Nanobody variants against a bacterial mobilization protein

Target, a bacterial mobilization protein (possibly one domain of it): MLGMVSQDDGIGLMSVTETLDSKIKAQEEKLKQLKAQRQAALARERAKEKEQARKDDTRRKILIGSCMLKITEEDEQARAKLIAQMDKYLTDERDRKLFNL

Starting nanobody, numbered sequentially along the chain: QVQLVESGGGLVQAGGSLRLSCAASGSTSNLIVMGWYRQAPGKQREVVATSTSDGETDYADSVKGRFTISRDNDKNTVDLQMNNLKPEDTADYYCRALQLLPGLIGAVYWGQGTQVTVSS

A model of the two together, with the target as the first chain:
């Protein structure tokens, strides 16, 4: 099955160049789609990592608070030191009111 | 209730010294922080120096090396020795005390204030 292109009437030459141009365009579209898929996959992974990091940060804050609450329940000097530090640390009036500062 | 009474304010020439004193009276147990704040005309009240009942002190950068806070836990007094006074130290000076209450809260008390004027 020999599908040779024709000569000077342009049909054969157009068939060869149109086939190559069509293949080039198809590969360019595949590359474009693969690049888009890669960017979408990277974006999803970055979003997942950011969400996990946010959850971990929130959990660390809660655990630190729990630890300090337990320590201050058992040790009045530690409680005094914590409240003195909060008095120095907190600048927002809404936050200060939580400790009657 | 805790009452705070300041004394020692006045007019002084630049380079001079003043000593402020604050005495706490009433239900004065667990005054975990005592200190001095100041407010110049048109400005917000700012911390000058603080002293904790366990002896830790802290100073605003603008007064370090010139002002010294001292505290007597037995008498419930806090003093501020102010040396090398500058016109920018002119302000109303307020004593503040923080009393520790049960739980994770305190009670804050303020004195009436004492005026310090530093003339050039």

All structures and binding effects described here came from computation, not measurement.

In the Asn30→Leu + Leu98→Thr + Leu100→Ile + Gly103→Arg variant, predicted binding was far weaker than in the parent (the best design so far, here the starting one). In the parent's CDR3 loop, Leu98 had packed against target Asp87 and Leu101, Leu100 had rested on target Arg79, Ala80 and Ile83, and the Gly103 backbone had hydrogen-bonded to that arginine. Asn30, in CDR1, had only grazed target Glu76. The variant could not be placed reliably, and no single substitution could be blamed.

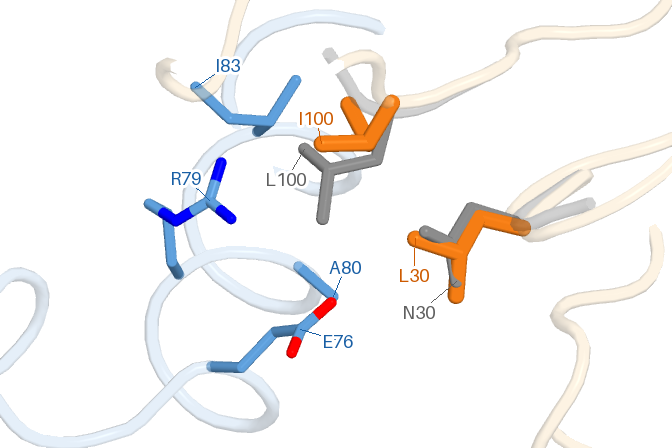
Leu100→Ile and Asn30→Leu on the parent's pose near target Glu76, Arg79, Ala80 and Ile83, with old side chains gray, new ones orange and target residues blue. Here and below, any dashes link polar atoms that lie close in one sampled model; the text goes by what most predictions agree on, which may be fewer bonds.

The binder with Ile32→Ala + Asp58→Asn + Leu104→Gly + Ala107→Val was expected to bind much less avidly than the parent. Ile32 had covered target Ala80 and Ile83, Leu104 had lain against target Leu69, Arg79 and Ile83, and Asp58 in CDR2 had formed a salt bridge with target Lys88. Removing both hydrophobic bulk and a charge may explain why no dependable complex emerged.

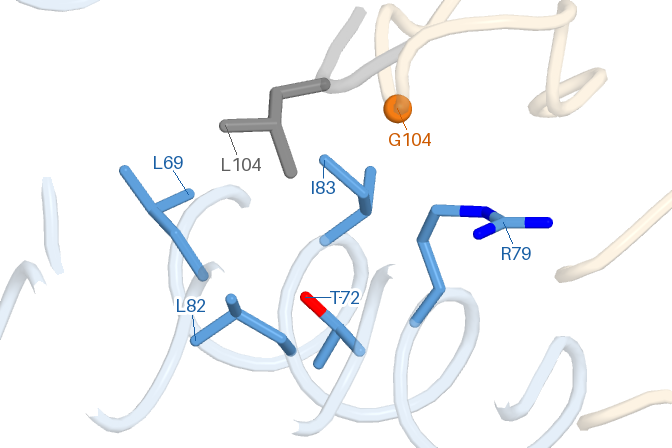
Leu104→Gly beside target Leu69, Arg79 and Ile83.

With Asn30→Arg + Asp58→Tyr + Leu98→Ile + Leu104→Phe, the binder was predicted to hold the target less tightly. Arg30 gained a salt bridge to target Glu76, and Phe104 reached target Thr72, Glu73 and Leu82 while leaving Ile83. However, Tyr58 lost the bridge to target Lys88, Ile98 kept only target Asp87, and binder Leu101 lost its backbone hydrogen bond to target Arg79. The losses apparently outweighed the gains.

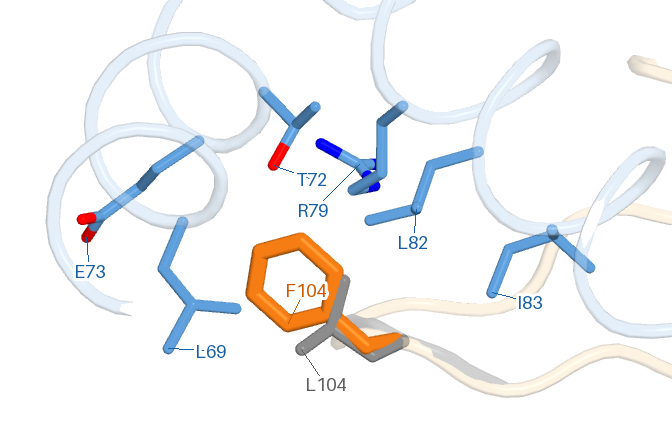
Leu104→Phe among target Leu69, Thr72, Glu73, Arg79, Leu82 and Ile83.

In the Leu100→Phe + Gly103→Phe + Leu104→Asn + Gly106→Ser variant, modelled binding was much weaker, with no trustworthy pose. The Gly106 backbone had hydrogen-bonded to target Phe99 and Asn100. Replacing both glycines may have distorted CDR3, while polar Asn104 seemed a poor match for target Leu69 and Ile83.

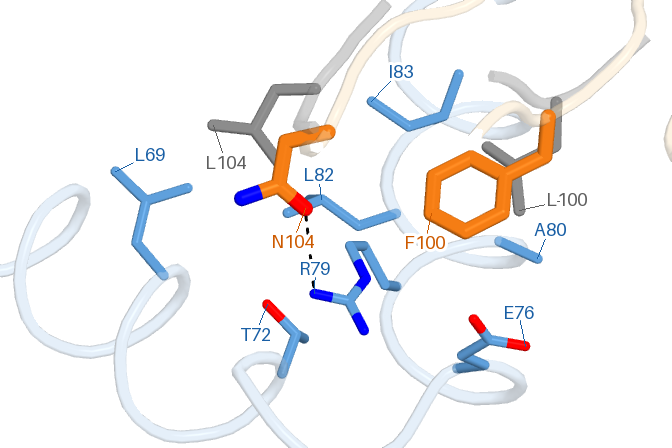
Leu100→Phe and Leu104→Asn near target Leu69, Arg79, Ala80 and Ile83.

The binder with Gly103→Asp was expected to bind less avidly than the parent. An acid near target Arg79 might look attractive, but Asp103 made no lasting contact and the backbone hydrogen bond disappeared. Glycine can adopt backbone angles that other residues resist, which may be what this bond required.

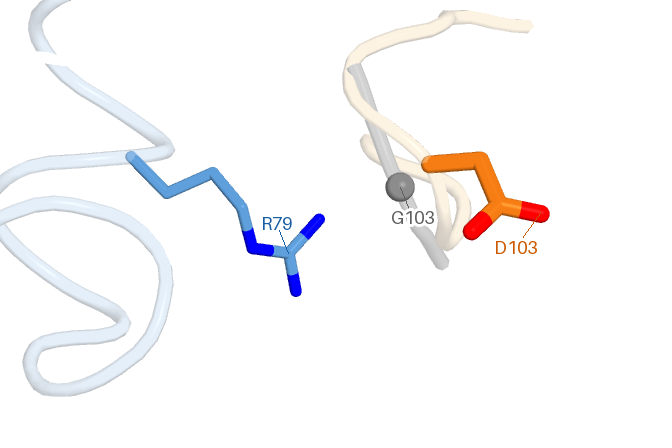
Gly103→Asp beside target Arg79.

With Ile105→Ser, the binder was predicted to bind more avidly, and this variant became the parent. Ile105 had packed on target Phe99 and Asn100, whereas serine only brushed them and Ile83. Binder Leu98 shifted from target Leu101 to Ala84, Ile32 left target Ile83, and Val33 left target Ala84. These contacts offered no clear reason for the gain.

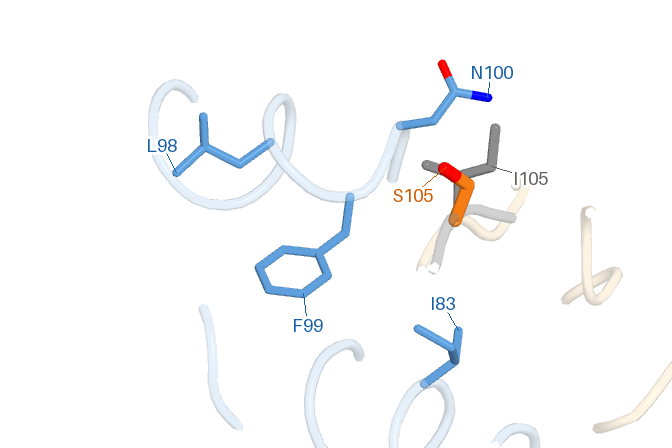
Ile105→Ser near target Ile83, Phe99 and Asn100.

In the Leu98→Gly variant, the computed interaction was far weaker than in the parent, and no reliable pose was found. The leucine had packed against Ala84 and Asp87 on a target helix. Glycine left nothing to fill that space, suggesting that this side chain anchored the loop.

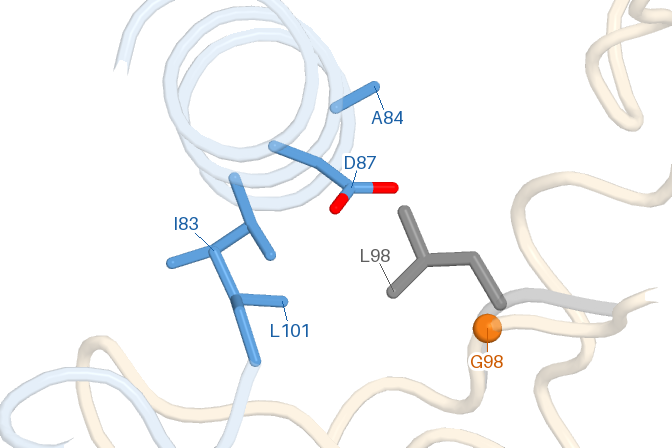
Leu98→Gly facing target Ile83, Ala84, Asp87 and Leu101.

The binder with Leu98→His + Leu101→Ile + Gly103→Asn + Ser105→Asp was expected to bind far less avidly. It put a polar ring in place of the leucine on target Ala84 and Asp87, and changed both residues whose backbones had bonded to target Arg79. Any of these could account for the lack of a credible complex.

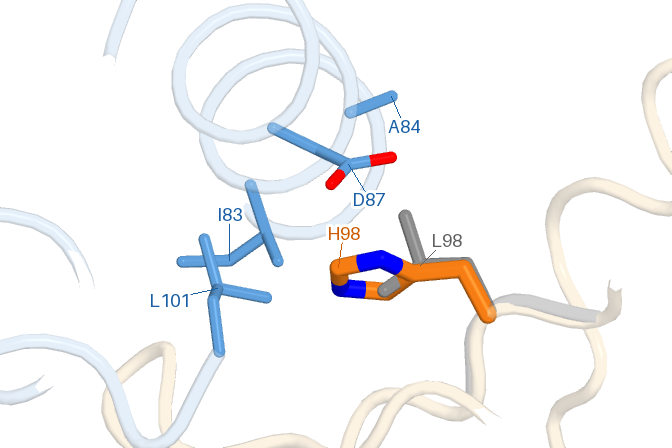
Leu98→His on the parent's pose, near target Ile83, Ala84, Asp87 and Leu101.

With Asp58→Ile + Ser105→Glu + Gly106→Asn + Ala107→Gly, predicted binding fell sharply. Asn106 still hydrogen-bonded to the backbone of target Phe99, but the glycine's backbone-to-backbone link was gone. Glu105 hardly met the target, and Gly107 made no stable contact. Ile58 packed on target Lys88 and CDR1 gained contacts, yet binder Leu98 left target Ala84 and binder Leu101 lost its bond to target Arg79. CDR3 had probably become less well seated.

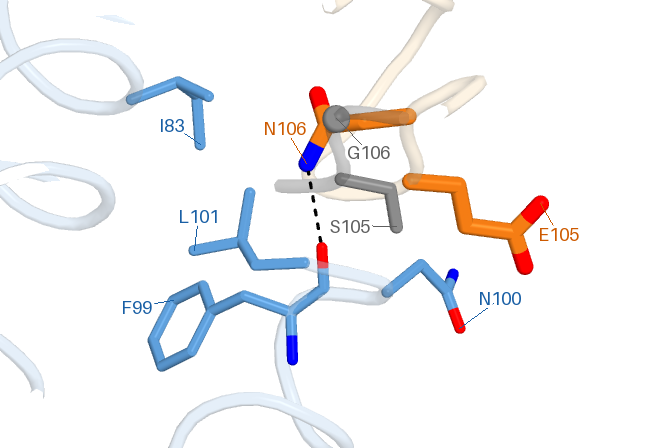
Gly106→Asn and Ser105→Glu near target Ile83, Phe99, Asn100 and Leu101.

In the Arg96→Glu variant, binding was predicted to be much weaker. The binder's Arg96 had formed a salt bridge with target Asp87, despite lying close to the target's own Arg96. Glutamate replaced that attraction with repulsion from Asp87, the likely cause. Gains elsewhere, including a restored bridge between binder Asp58 and target Lys88, did not compensate.

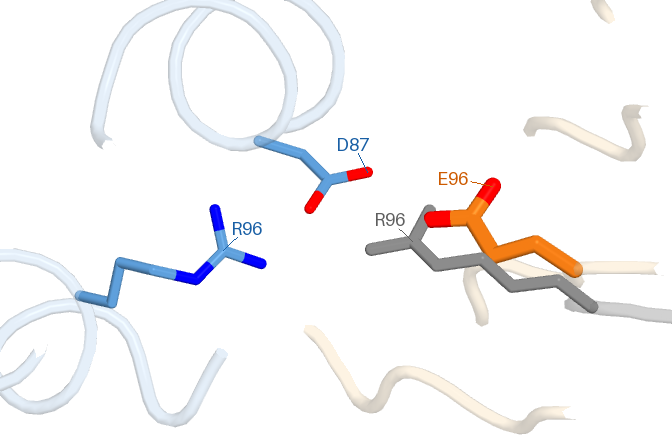
Binder Arg96→Glu beside target Asp87 and Arg96.

The binder with Asp54→Asn + Arg96→His + Ser105→Leu + Val108→Leu was expected to bind less avidly than the parent. Leu105 packed on target Phe99 and Asn100, and Leu108 on target Leu101, while Asn54 lost a marginal contact with target Lys81. Histidine, shorter than arginine and mostly neutral, scarcely reached target Asp87, and binder Leu98 also came off that residue. Losing hold of Asp87 plausibly cost more than the new packing returned.

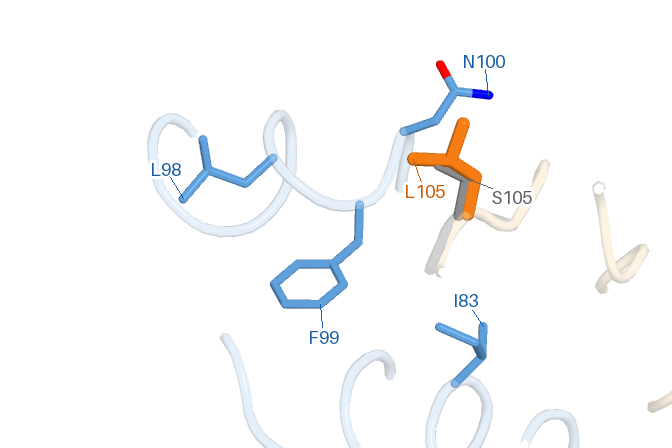
Ser105→Leu near target Ile83, Phe99 and Asn100.

With Asn30→Leu + Ile32→Phe + Leu104→Ile + Ser105→Tyr, the binder was predicted to grip the target more tightly, and all these substitutions passed into the new parent. Phe32 extended its position's coverage from target Ala80 to Ala84, small residues that leave room for a flat ring. Tyr105 packed on target Phe99, which serine had only skimmed. Ile104 kept the contacts with target Leu69 and Phe99, and Leu30 stayed peripheral. Elsewhere, binder Glu56 gained a salt bridge to target Lys81 and binder Leu101 met target Asn100, while Leu100 left target Arg79. The aromatic rings may have helped, but no substitution was tested alone.

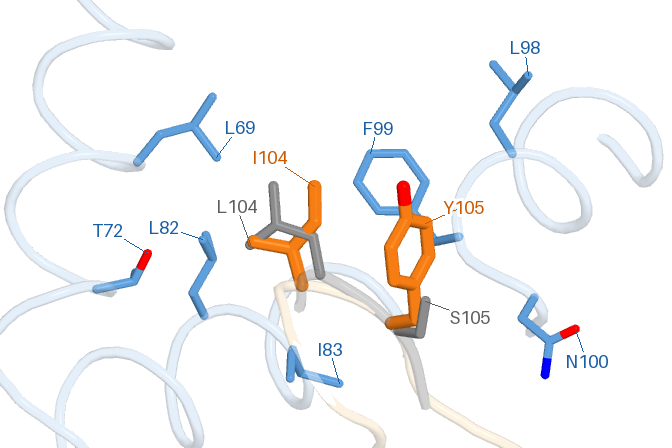
Leu104→Ile and Ser105→Tyr near target Leu69, Ile83, Phe99 and Asn100.

In the Phe32→Ile + Ile104→Leu + Tyr105→Gly + Gly106→Ala variant, modelled binding was far weaker than in the new parent. Ile32 and Leu104 turned to target Ile83, leaving Ala84 and Phe99 respectively. Gly105 made no lasting contact, and Ala106 lost the backbone bonds to target Phe99 and Asn100. Binder Leu98 also slipped off target Ile83 and Ala84. The loosened hold around target Phe99 probably contributed.

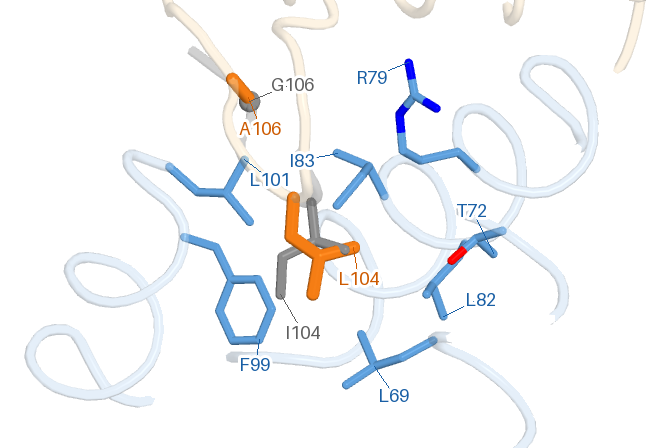
Ile104→Leu and Gly106→Ala near target Leu69, Ile83, Phe99 and Leu101.

The binder with Phe32→Asp + Arg96→Tyr + Leu100→Pro + Tyr105→Phe was expected to bind much less avidly and could not be positioned with confidence. It put a charge where a ring had covered target Ala80 and Ala84, removed the partner of target Asp87, and constrained the loop over target Ile83 with proline. Any effect of dropping the tyrosine hydroxyl was obscured.

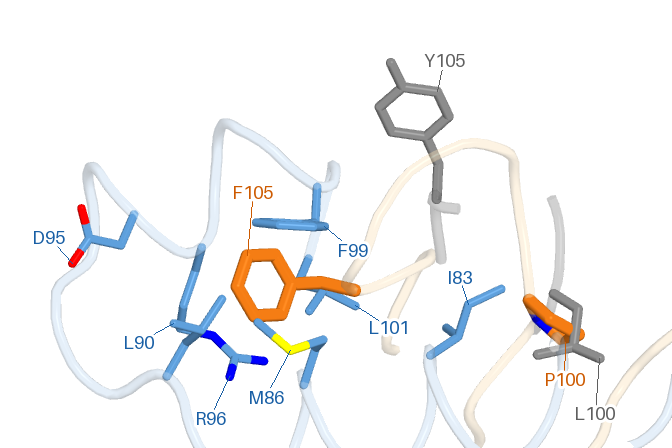
Tyr105→Phe and Leu100→Pro on the parent's pose, near target Ile83, Met86, Leu90 and Phe99.

With Leu98→Ile, predicted binding dropped steeply. Leucine had packed on target Ile83, Ala84 and Asp87; isoleucine kept Asp87 but traded the others for target Leu101. New contacts from binder Phe32, Asp58 and Leu100 did not make up the difference. Isoleucine branches closer to the backbone, so shape, beyond hydrophobicity alone, appeared to matter here.

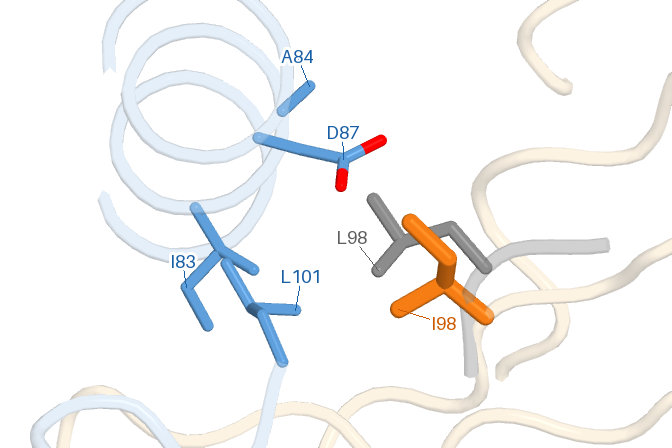
Leu98→Ile facing target Ile83, Ala84, Asp87 and Leu101.

In the Phe32→Tyr + Leu100→Phe + Gly103→Arg + Ile104→Gly variant, the computed interaction was much weaker, with no convincing pose. Larger side chains may have crowded target Ala80, and Arg103 brought a like charge toward target Arg79. Gly104 also removed the side chain that had packed on target Leu69 and Phe99.

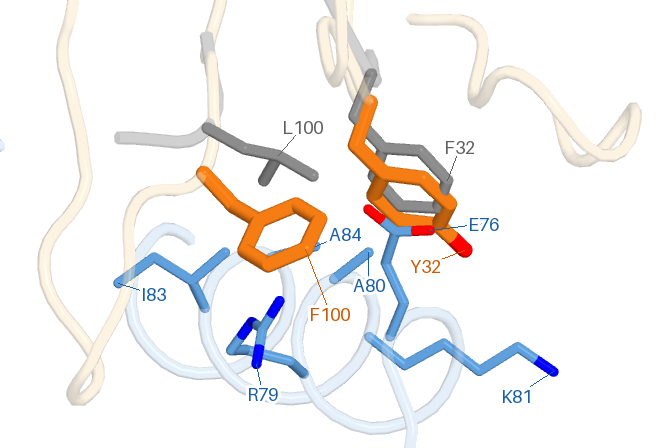
Leu100→Phe and Phe32→Tyr near target Arg79, Ala80, Ile83 and Ala84.

The binder with Asp54→Tyr + Leu100→Ser + Leu101→Glu + Tyr105→Ser was expected to bind far less avidly and gave no reliable complex. The replaced CDR3 side chains had packed on target Ala80, Ile83, Phe99 and Asn100. Serine at 105 had served in an earlier parent, so the other substitutions, or their combination with it, were likelier causes.

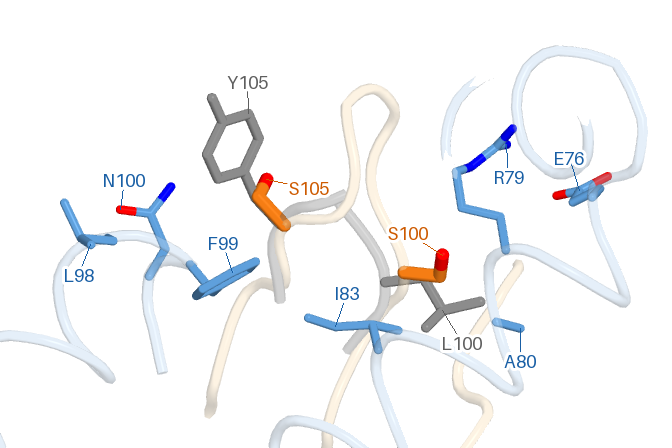
Leu100→Ser and Tyr105→Ser near target Ala80, Ile83, Phe99 and Asn100.

With Ala107→Pro, binding was predicted to weaken greatly, and no dependable pose remained. Alanine had only grazed target Asn100 and Leu101, so lost contacts explained little. Proline restricts the backbone and may have disturbed neighboring Gly106 and its hydrogen bonds.

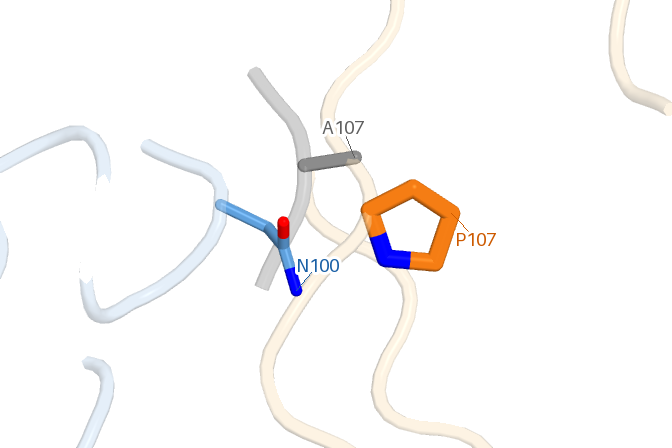
Ala107→Pro beside target Asn100.

In the Gly106→Ala variant, modelled binding was weaker than in the parent. The hydrogen bond to target Asn100 survived, but the one to the backbone of target Phe99 did not. Binder Phe32, Val33 and Asp58 gained contacts, while binder Leu98 and Leu100 both left target Ile83. Even a methyl group seemed enough to shift the loop.

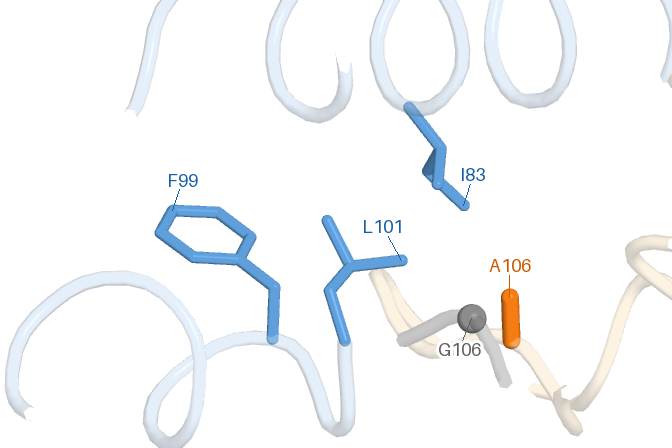
Gly106→Ala near target Ile83, Phe99 and Leu101.

The best design overall carried Asn30→Leu + Ile32→Phe + Leu104→Ile + Ile105→Tyr relative to the start. It was predicted to bind far better than the starting nanobody, with moderate confidence in its interface.

Final sequence: QVQLVESGGGLVQAGGSLRLSCAASGSTSLLFVMGWYRQAPGKQREVVATSTSDGETDYADSVKGRFTISRDNDKNTVDLQMNNLKPEDTADYYCRALQLLPGIYGAVYWGQGTQVTVSS

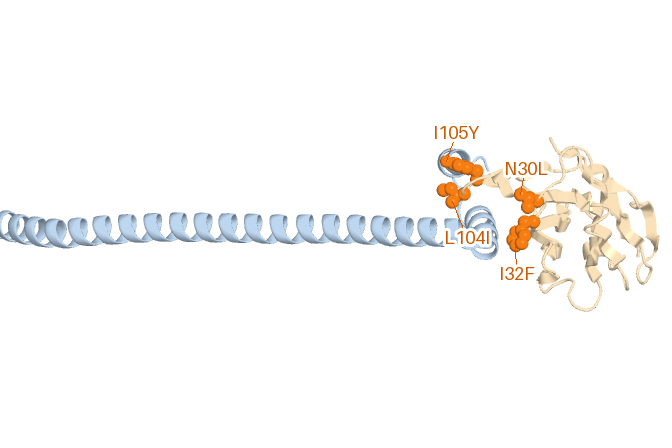
The whole final complex, with the target pale blue, the binder pale orange and side chains that differ from the start as orange spheres.

The predictions favored a binder that covered the target's helical surface at Ala80, Ile83 and Ala84 and hydrogen-bonded to Arg79 and to the Phe99–Asn100 segment. Single substitutions gave the clearest support for binder Leu98 against the helix, Arg96 opposite target Asp87, and glycines at 103 and 106 for backbone hydrogen bonds. Less directly, the results favored Phe32 and Leu100 over the helix, a branched hydrophobic residue at 104 against target Leu69 and Phe99, and Glu56 facing target Lys81. Binder position 105 was more permissive: serine improved on isoleucine, and tyrosine packed on target Phe99 in the best design.

The changes to avoid, according to the predictions, were an acid at binder position 96, glycine or even isoleucine at 98, side chains at 103 or 106, and proline at 107. Added contacts at the edges generally did not repay a disturbed CDR3.